The target is a sequence from Rhodothermus RNA polymerase subunit sigma-54. Its binding site lies mainly on beta strands, where glycines sit among leucines and aromatic residues, with charged loops at the edges.

Target sequence: MRLLITLLIGTLPLLAQAQSYSHTPPSQTGLGGVIGNPSGLTLKVYGTDRSSFTAYDFLLAYDLDRFFFFNLHGLYERPLPDSPLNYFLGPGVLLGVRERPRDDNEMVLGLSANIGINFFAERFEVFLQLTPRLHLLPGTEGDLGGGIGLRYYFGGR

Starting minibinder, 78 residues: QPPTKMDKIFDAMTPDQKKEFGEGFLDGILDIGFQKLADDTDDEDKKERKKKIKEFHKKVGREILLPIALKMDAEAAQ

Predicted starting complex, target first:
């Protein structure tokens, strides 16, 4: 199973394809993951209505500081000139729990921004992002996340 | 514009096969991500908590996130 997943996620679909990359999502909803600091699962939903955002981006993440958090961003996404890449940026909120070995968990609430680039190939999205975060509760603290990710878009074109 | 080999394979899959694909995809991502985080610690208690958090991510992915994506796929196939 893991070997098959590596082949499906990894190099063959992206490297062997002769098709050009695209600026537009293959469908409305993509599901995938981010590898970096933090790592986690992500769900992205495009074109939800006439709202301010091109897409909503949900992240369920874990990092080395025993911090587990949910992070939601609204994204503005636009093509970069003269390339198959898009850029995106947008504000977000985070809600997390700092887990401790002695049964004591701390709730964390904060704000964030998500900034990055992406492109689409077939039903996949490849993206690179930076996520500055400002933890507001229980106390004020800044942090910076970042990673590379892959989403697969379910649904028809 | 024309469907690729990947599109043809995916479109020929049954709903159960698409579910298995999605579960394997998420498992692979989580295995890679949590393996890197586990490699940064010697503490046995931290390793056990990271395993539990990985299991929670797997559960949320399989029980909430993947069903959302598969519902969108089924509606598009109508």

All structures and binding outcomes here were predicted by computer rather than measured. Each round edited the best design so far, called the template.

## Round 1: L26F

Binder Leu26, in helix 2, rested against target Leu31. Versus the template, L26F was predicted to bind far worse. The variant could not be placed reliably on the target; the ring may have been too bulky.

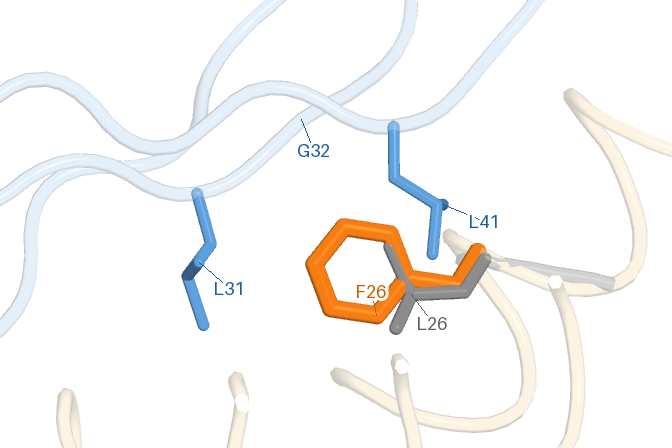
L26F, with the old side chain gray, the new one orange, and target Leu31, Gly32 and Leu41 blue. Each close-up shows one of several predicted models, with close polar atoms joined by dashes; the text goes by what most predictions agree on, which may be fewer bonds.

## Round 2: L26K

The same leucine, beside target Leu31, became lysine. In this mutant, predicted binding was greatly diminished. No dependable complex emerged, plausibly because a charge is costly to bury against a nonpolar surface.

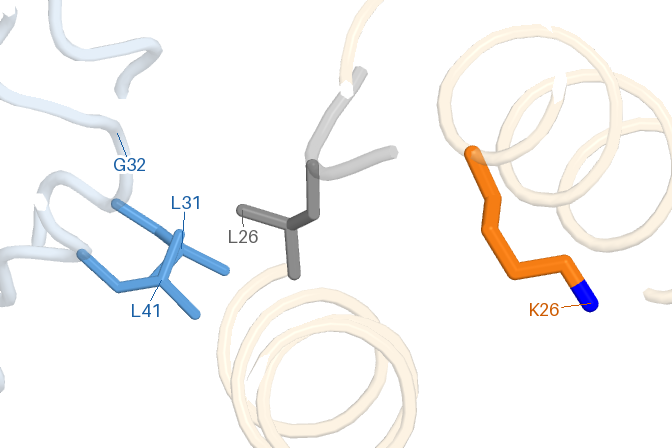
L26K overlaid on the template's pose, near target Leu31, Gly32 and Leu41.

## Round 3: F25L/F34G

In binder helix 2, Phe25 touched target Ile9, Gly32, Leu150 and Tyr152, while Phe34 met target Tyr62. Modelled affinity decreased following F25L/F34G. The binding geometry was uncertain, and losing either ring, or loosening the helix with glycine, could have been responsible.

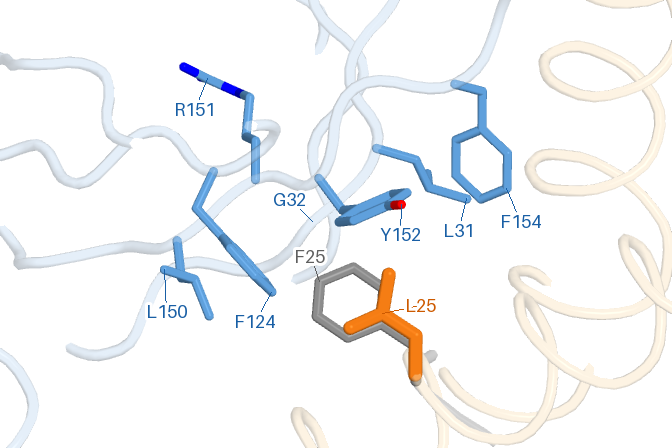
F25L with target Gly32, Leu150 and Tyr152.

## Round 4: F10Q

Binder Phe10, in helix 1, lay against target Tyr152 and Phe154. For predicted binding, F10Q was beneficial, and it entered the template. Gln10 kept those neighbours, reached target Arg123, and hydrogen-bonded to Tyr152 and the Phe154 backbone. These bonds, which a phenyl ring cannot make, probably outweighed losses such as the salt bridge from binder Asp11 to Arg123.

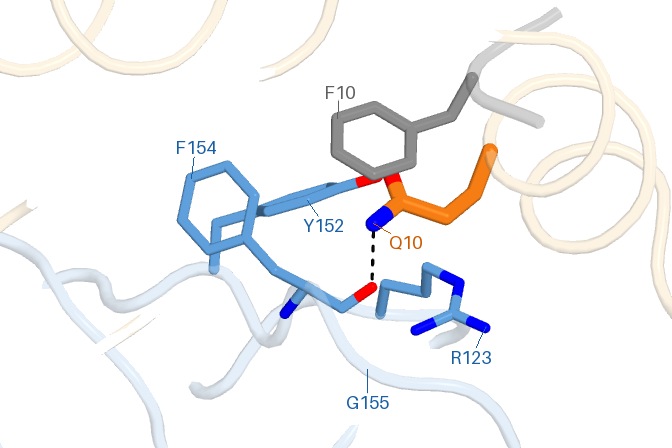
F10Q with target Arg123, Tyr152 and Phe154.

## Round 5: Q1F/L66E

The binder's terminal Gln1 had no lasting target contact, whereas Leu66, in helix 3, touched target Leu31 and Phe154. Against the template, Q1F/L66E was predicted to bind far worse. No trustworthy pose resulted. A carboxylate between hydrophobic residues was the likelier cause, though neither edit was tested alone.

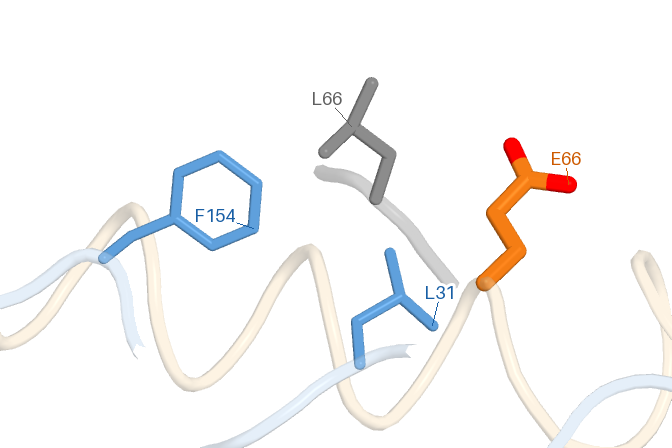
L66E overlaid on the template's pose, near target Leu31 and Phe154.

## Round 6: K36Y

Binder Lys36, in helix 2, did not consistently touch the target. With K36Y, computed binding was greatly enhanced, and the edit was kept. Tyr36 settled on target Gly36, and binder Phe21 gained target Phe154. Glycine leaves the strand backbone exposed, which likely gave the ring a flat surface to cover.

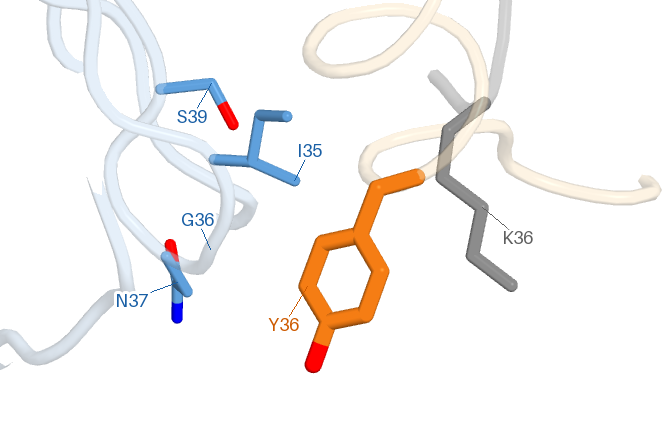
K36Y with target Ile35, Gly36 and Asn37.

## Round 7: F25I

Binder Phe25 now contacted target Gly32, Phe124, Leu150, Arg151 and Tyr152. Predicted affinity fell sharply from the template's following F25I. Ile25 retained only Tyr152, and nearby helix 2 residues also lost contacts. A short, branched side chain apparently could not span the patch as the ring had.

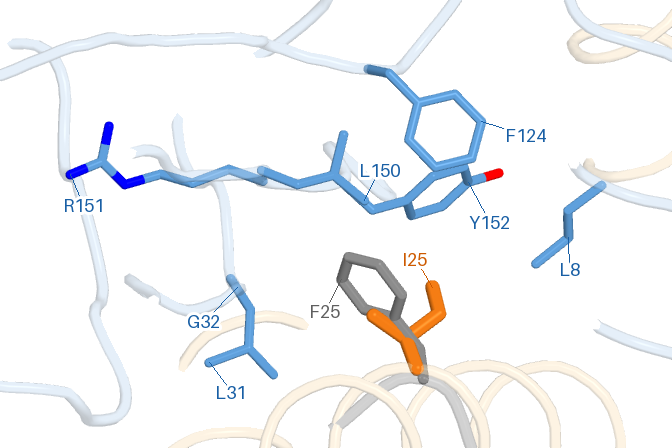
F25I with target Gly32, Phe124, Leu150 and Tyr152.

## Round 8: D7S/L37K

Binder Asp7, in helix 1, formed salt bridges with target Arg123 and Arg157; Leu37, in helix 2, touched target Ser39, Tyr62, Asp63 and Leu64. For modelled binding, D7S/L37K was highly detrimental. The binder shifted, Ser7 only grazed target Glu122, and Lys37 found no stable partner. Lost charge pairing and lost packing may both have contributed.

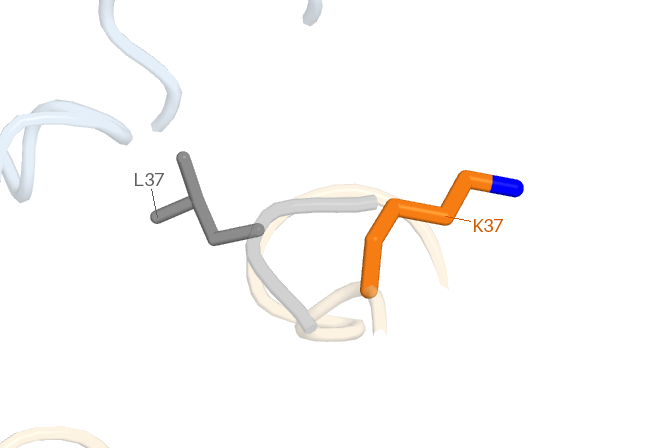
L37K, with the template overlaid on the new pose and no target residue near enough to draw.

## Round 9: L37F

Binder Leu37, against target Ser39 and Tyr62 through Leu64, became phenylalanine. Versus the template, L37F was expected to bind worse. Phe37 lost Ser39, and binder Phe21, Leu26 and Leu30 also gave up contacts, suggesting that the larger ring disturbed the seating of helix 2.

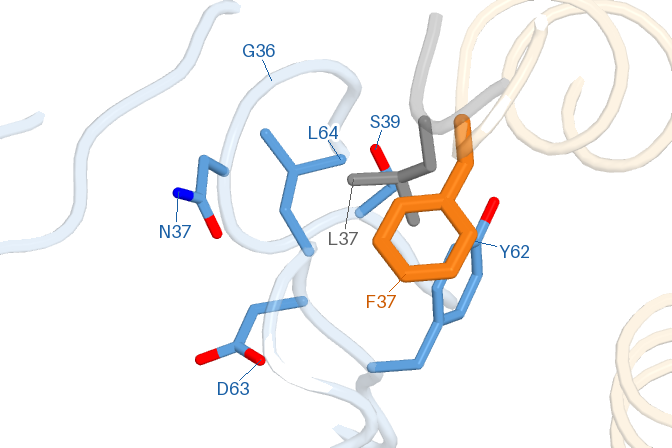
L37F with target Ser39, Tyr62, Asp63 and Leu64.

## Round 10: V60K/M72L

In binder helix 3, Val60 touched target Leu60, and Met72 touched target Val45. In mutant V60K/M72L, predicted binding was diminished. Lys60 scarcely reached Leu60, and Leu72 switched to target Thr29. Lysine probably suited its hydrophobic neighbour poorly, but the edits were not separated.

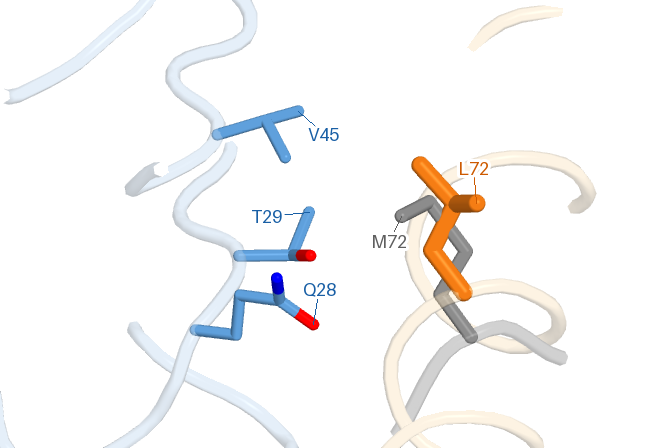
M72L with target Gln28, Thr29 and Val45.

## Round 11: I53W

Binder Ile53, in helix 3, leaned on target Tyr62 and Phe68. Computed affinity was roughly maintained following I53W, so the template stood. Trp53 kept those partners and hydrogen-bonded to target Glu99. The added contact did not explain the unchanged result.

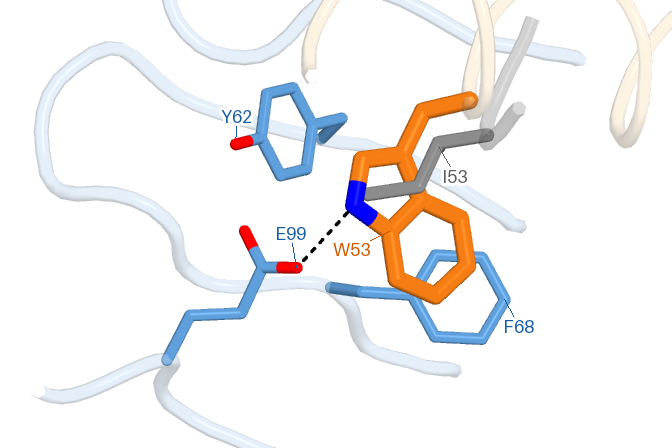
I53W with target Tyr62, Phe68 and Glu99.

## Round 12: F25H

Histidine replaced binder Phe25, which covered the target patch around Gly32, Leu150 and Tyr152. For predicted binding, F25H was about neutral and was not adopted. His25 held those residues and hydrogen-bonded to the backbone of target Leu31. Set beside the leucine and isoleucine variants, this suggested that a flat ring mattered more than hydrophobicity alone.

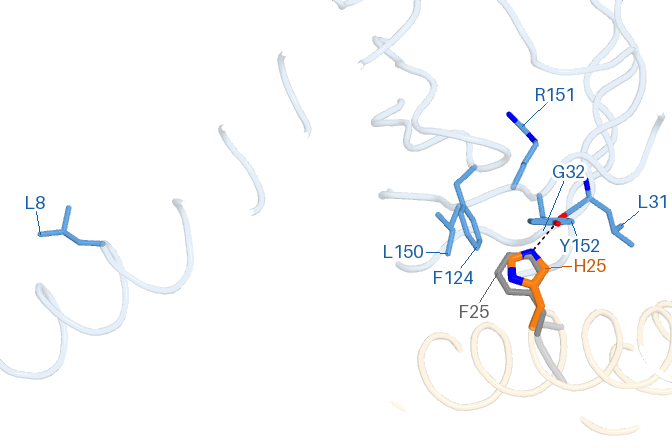
F25H with target Leu31, Gly32, Leu150 and Tyr152.

## Round 13: L37V/I53W

Binder Leu37 touched target Ser39 and Tyr62 through Leu64, while Ile53 met target Tyr62 and Phe68. Compared with the template, L37V/I53W was predicted to bind worse. Val37 lost Tyr62 and Leu64, and Trp53 behaved as before. Since I53W alone had been neutral, valine's shorter reach was the probable cause.

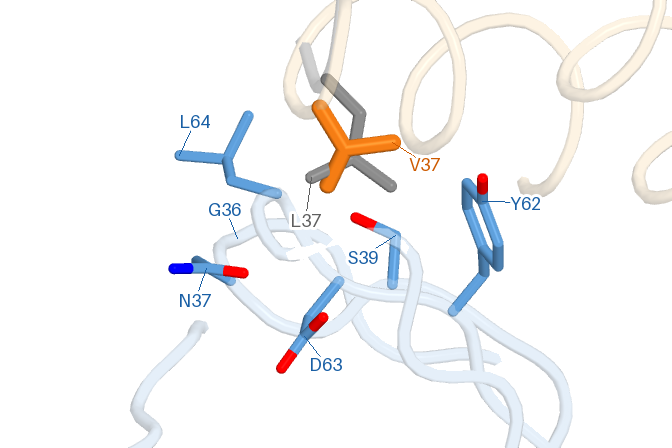
L37V with target Ser39, Tyr62, Asp63 and Leu64.

## Round 14: D40L/K50L

Binder Asp40, ending helix 2, had no regular target partner; Lys50, in helix 3, lay on target Tyr62. With D40L/K50L, modelled binding was enhanced, and both edits joined the template. Leu40 reached target Leu64, Leu50 kept Tyr62, and binder Asp43 formed a salt bridge with target Arg66. The leucines likely suited this nonpolar patch better than charges had, though their individual shares were unknown.

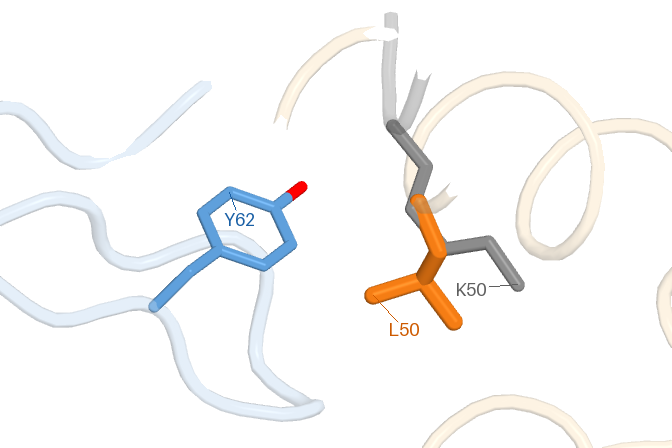
K50L with target Tyr62.

## Round 15: H57L

Binder His57, in helix 3, touched target Gly40, Leu41, Leu60, Ala61 and Phe68 and hydrogen-bonded to the Leu60 backbone. Expected affinity was about maintained following H57L, which was not kept. Leu57 still met Leu41, Leu60 and Phe68, so hydrophobic packing perhaps offset the missing bond.

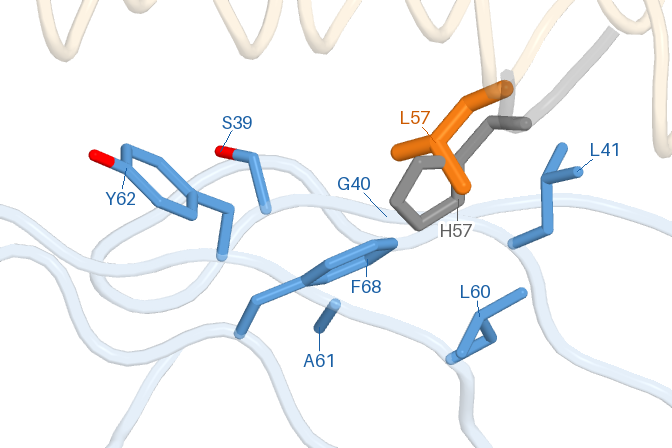
H57L with target Leu41, Leu60 and Phe68.

## Round 16: L50F

Binder Leu50 rested on target Tyr62. As far as predicted binding went, L50F was essentially neutral, and leucine stayed. Phe50 kept Tyr62 and added target Leu64, but leucine may already have supplied most of the useful packing.

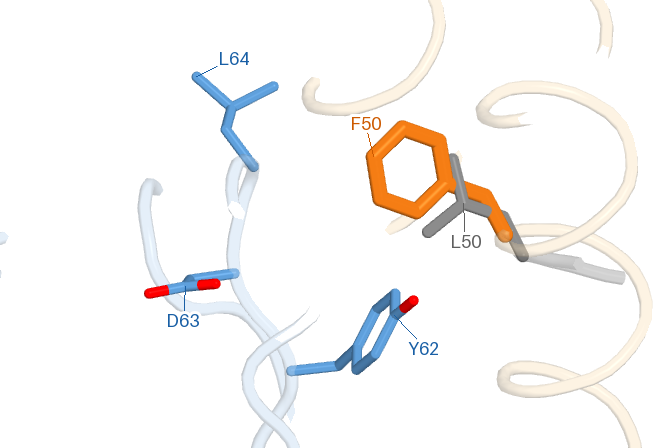
L50F with target Tyr62, Asp63 and Leu64.

## Round 17: I53S/D73A

In binder helix 3, Ile53 now touched only target Tyr62, and Asp73 hydrogen-bonded to the backbone of target Phe154 and Gly155. Versus the template, I53S/D73A was predicted to bind better, and both edits were carried forward. Ser53 kept Tyr62, while Ala73 traded the hydrogen bonds for packing against Phe154. Binder Thr41 gained target Leu64, and binder Asp45 paired with target Arg66. Smaller side chains may have let the binder settle more favorably, but neither edit could be credited alone.

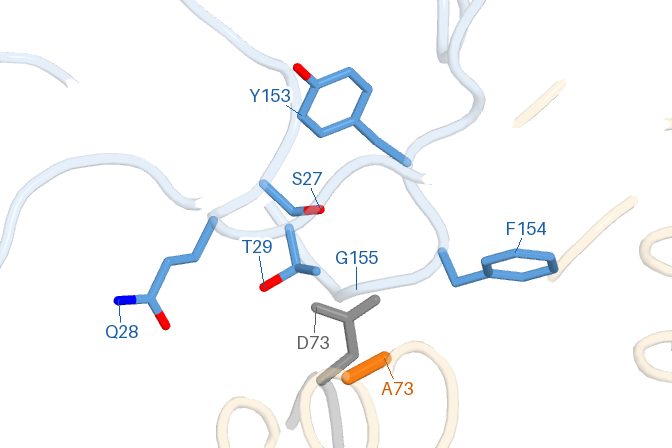
D73A with target Thr29, Phe154 and Gly155.

## Round 18: L26K

Lysine again replaced binder Leu26, which now touched target Leu31, Gly32 and Leu41. In this mutant, computed binding was greatly diminished. Again no reliable placement was found, suggesting that gains elsewhere could not pay for a buried charge.

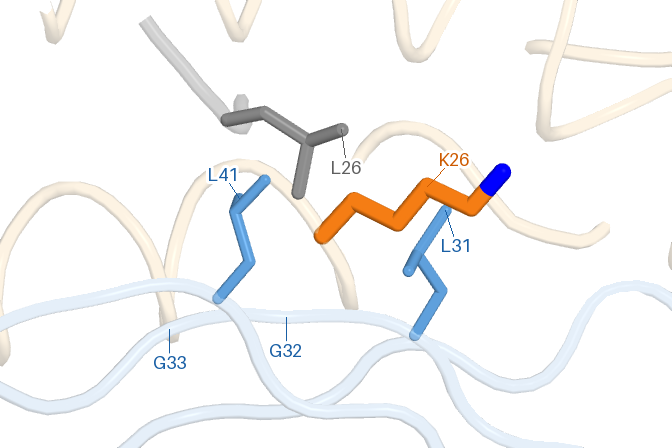
L26K overlaid on the template's pose, near target Leu31, Gly32, Gly33 and Leu41.

## What the target wants

The best design carried F10Q/K36Y/D40L/K50L/I53S/D73A and was predicted to bind far better than the start.

Final sequence: QPPTKMDKIQDAMTPDQKKEFGEGFLDGILDIGFQYLADLTDDEDKKERLKKSKEFHKKVGREILLPIALKMAAEAAQ

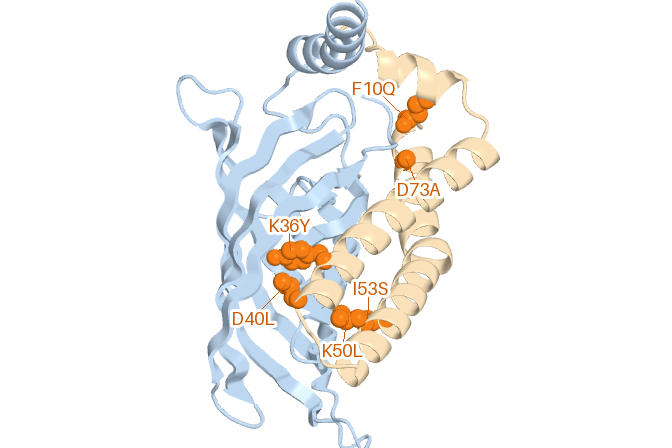
The final complex, with the target pale blue, the binder pale orange and side chains that differ from the start as orange spheres.

The predictions favored a closely fitted binder helix 2: a flat ring at 25, leucine at 26 and 37, and tyrosine at 36 over target Gly36. In helix 1 they favored a hydrogen-bonding glutamine at 10, with Asp7 retained beside the target's arginines. Leucines at binder positions 40 and 50 were favored as a pair, as were small residues at 53 and 73. Paired edits also pointed to keeping 60 and 66 nonpolar, while 57 accepted histidine or leucine.

Extra bulk at binder positions 50 or 53 brought no predicted gain. The predictions argued against lysine or phenylalanine at 26, branched aliphatic residues at 25, larger or shorter side chains at 37, and probably any charge facing the target's hydrophobic strands.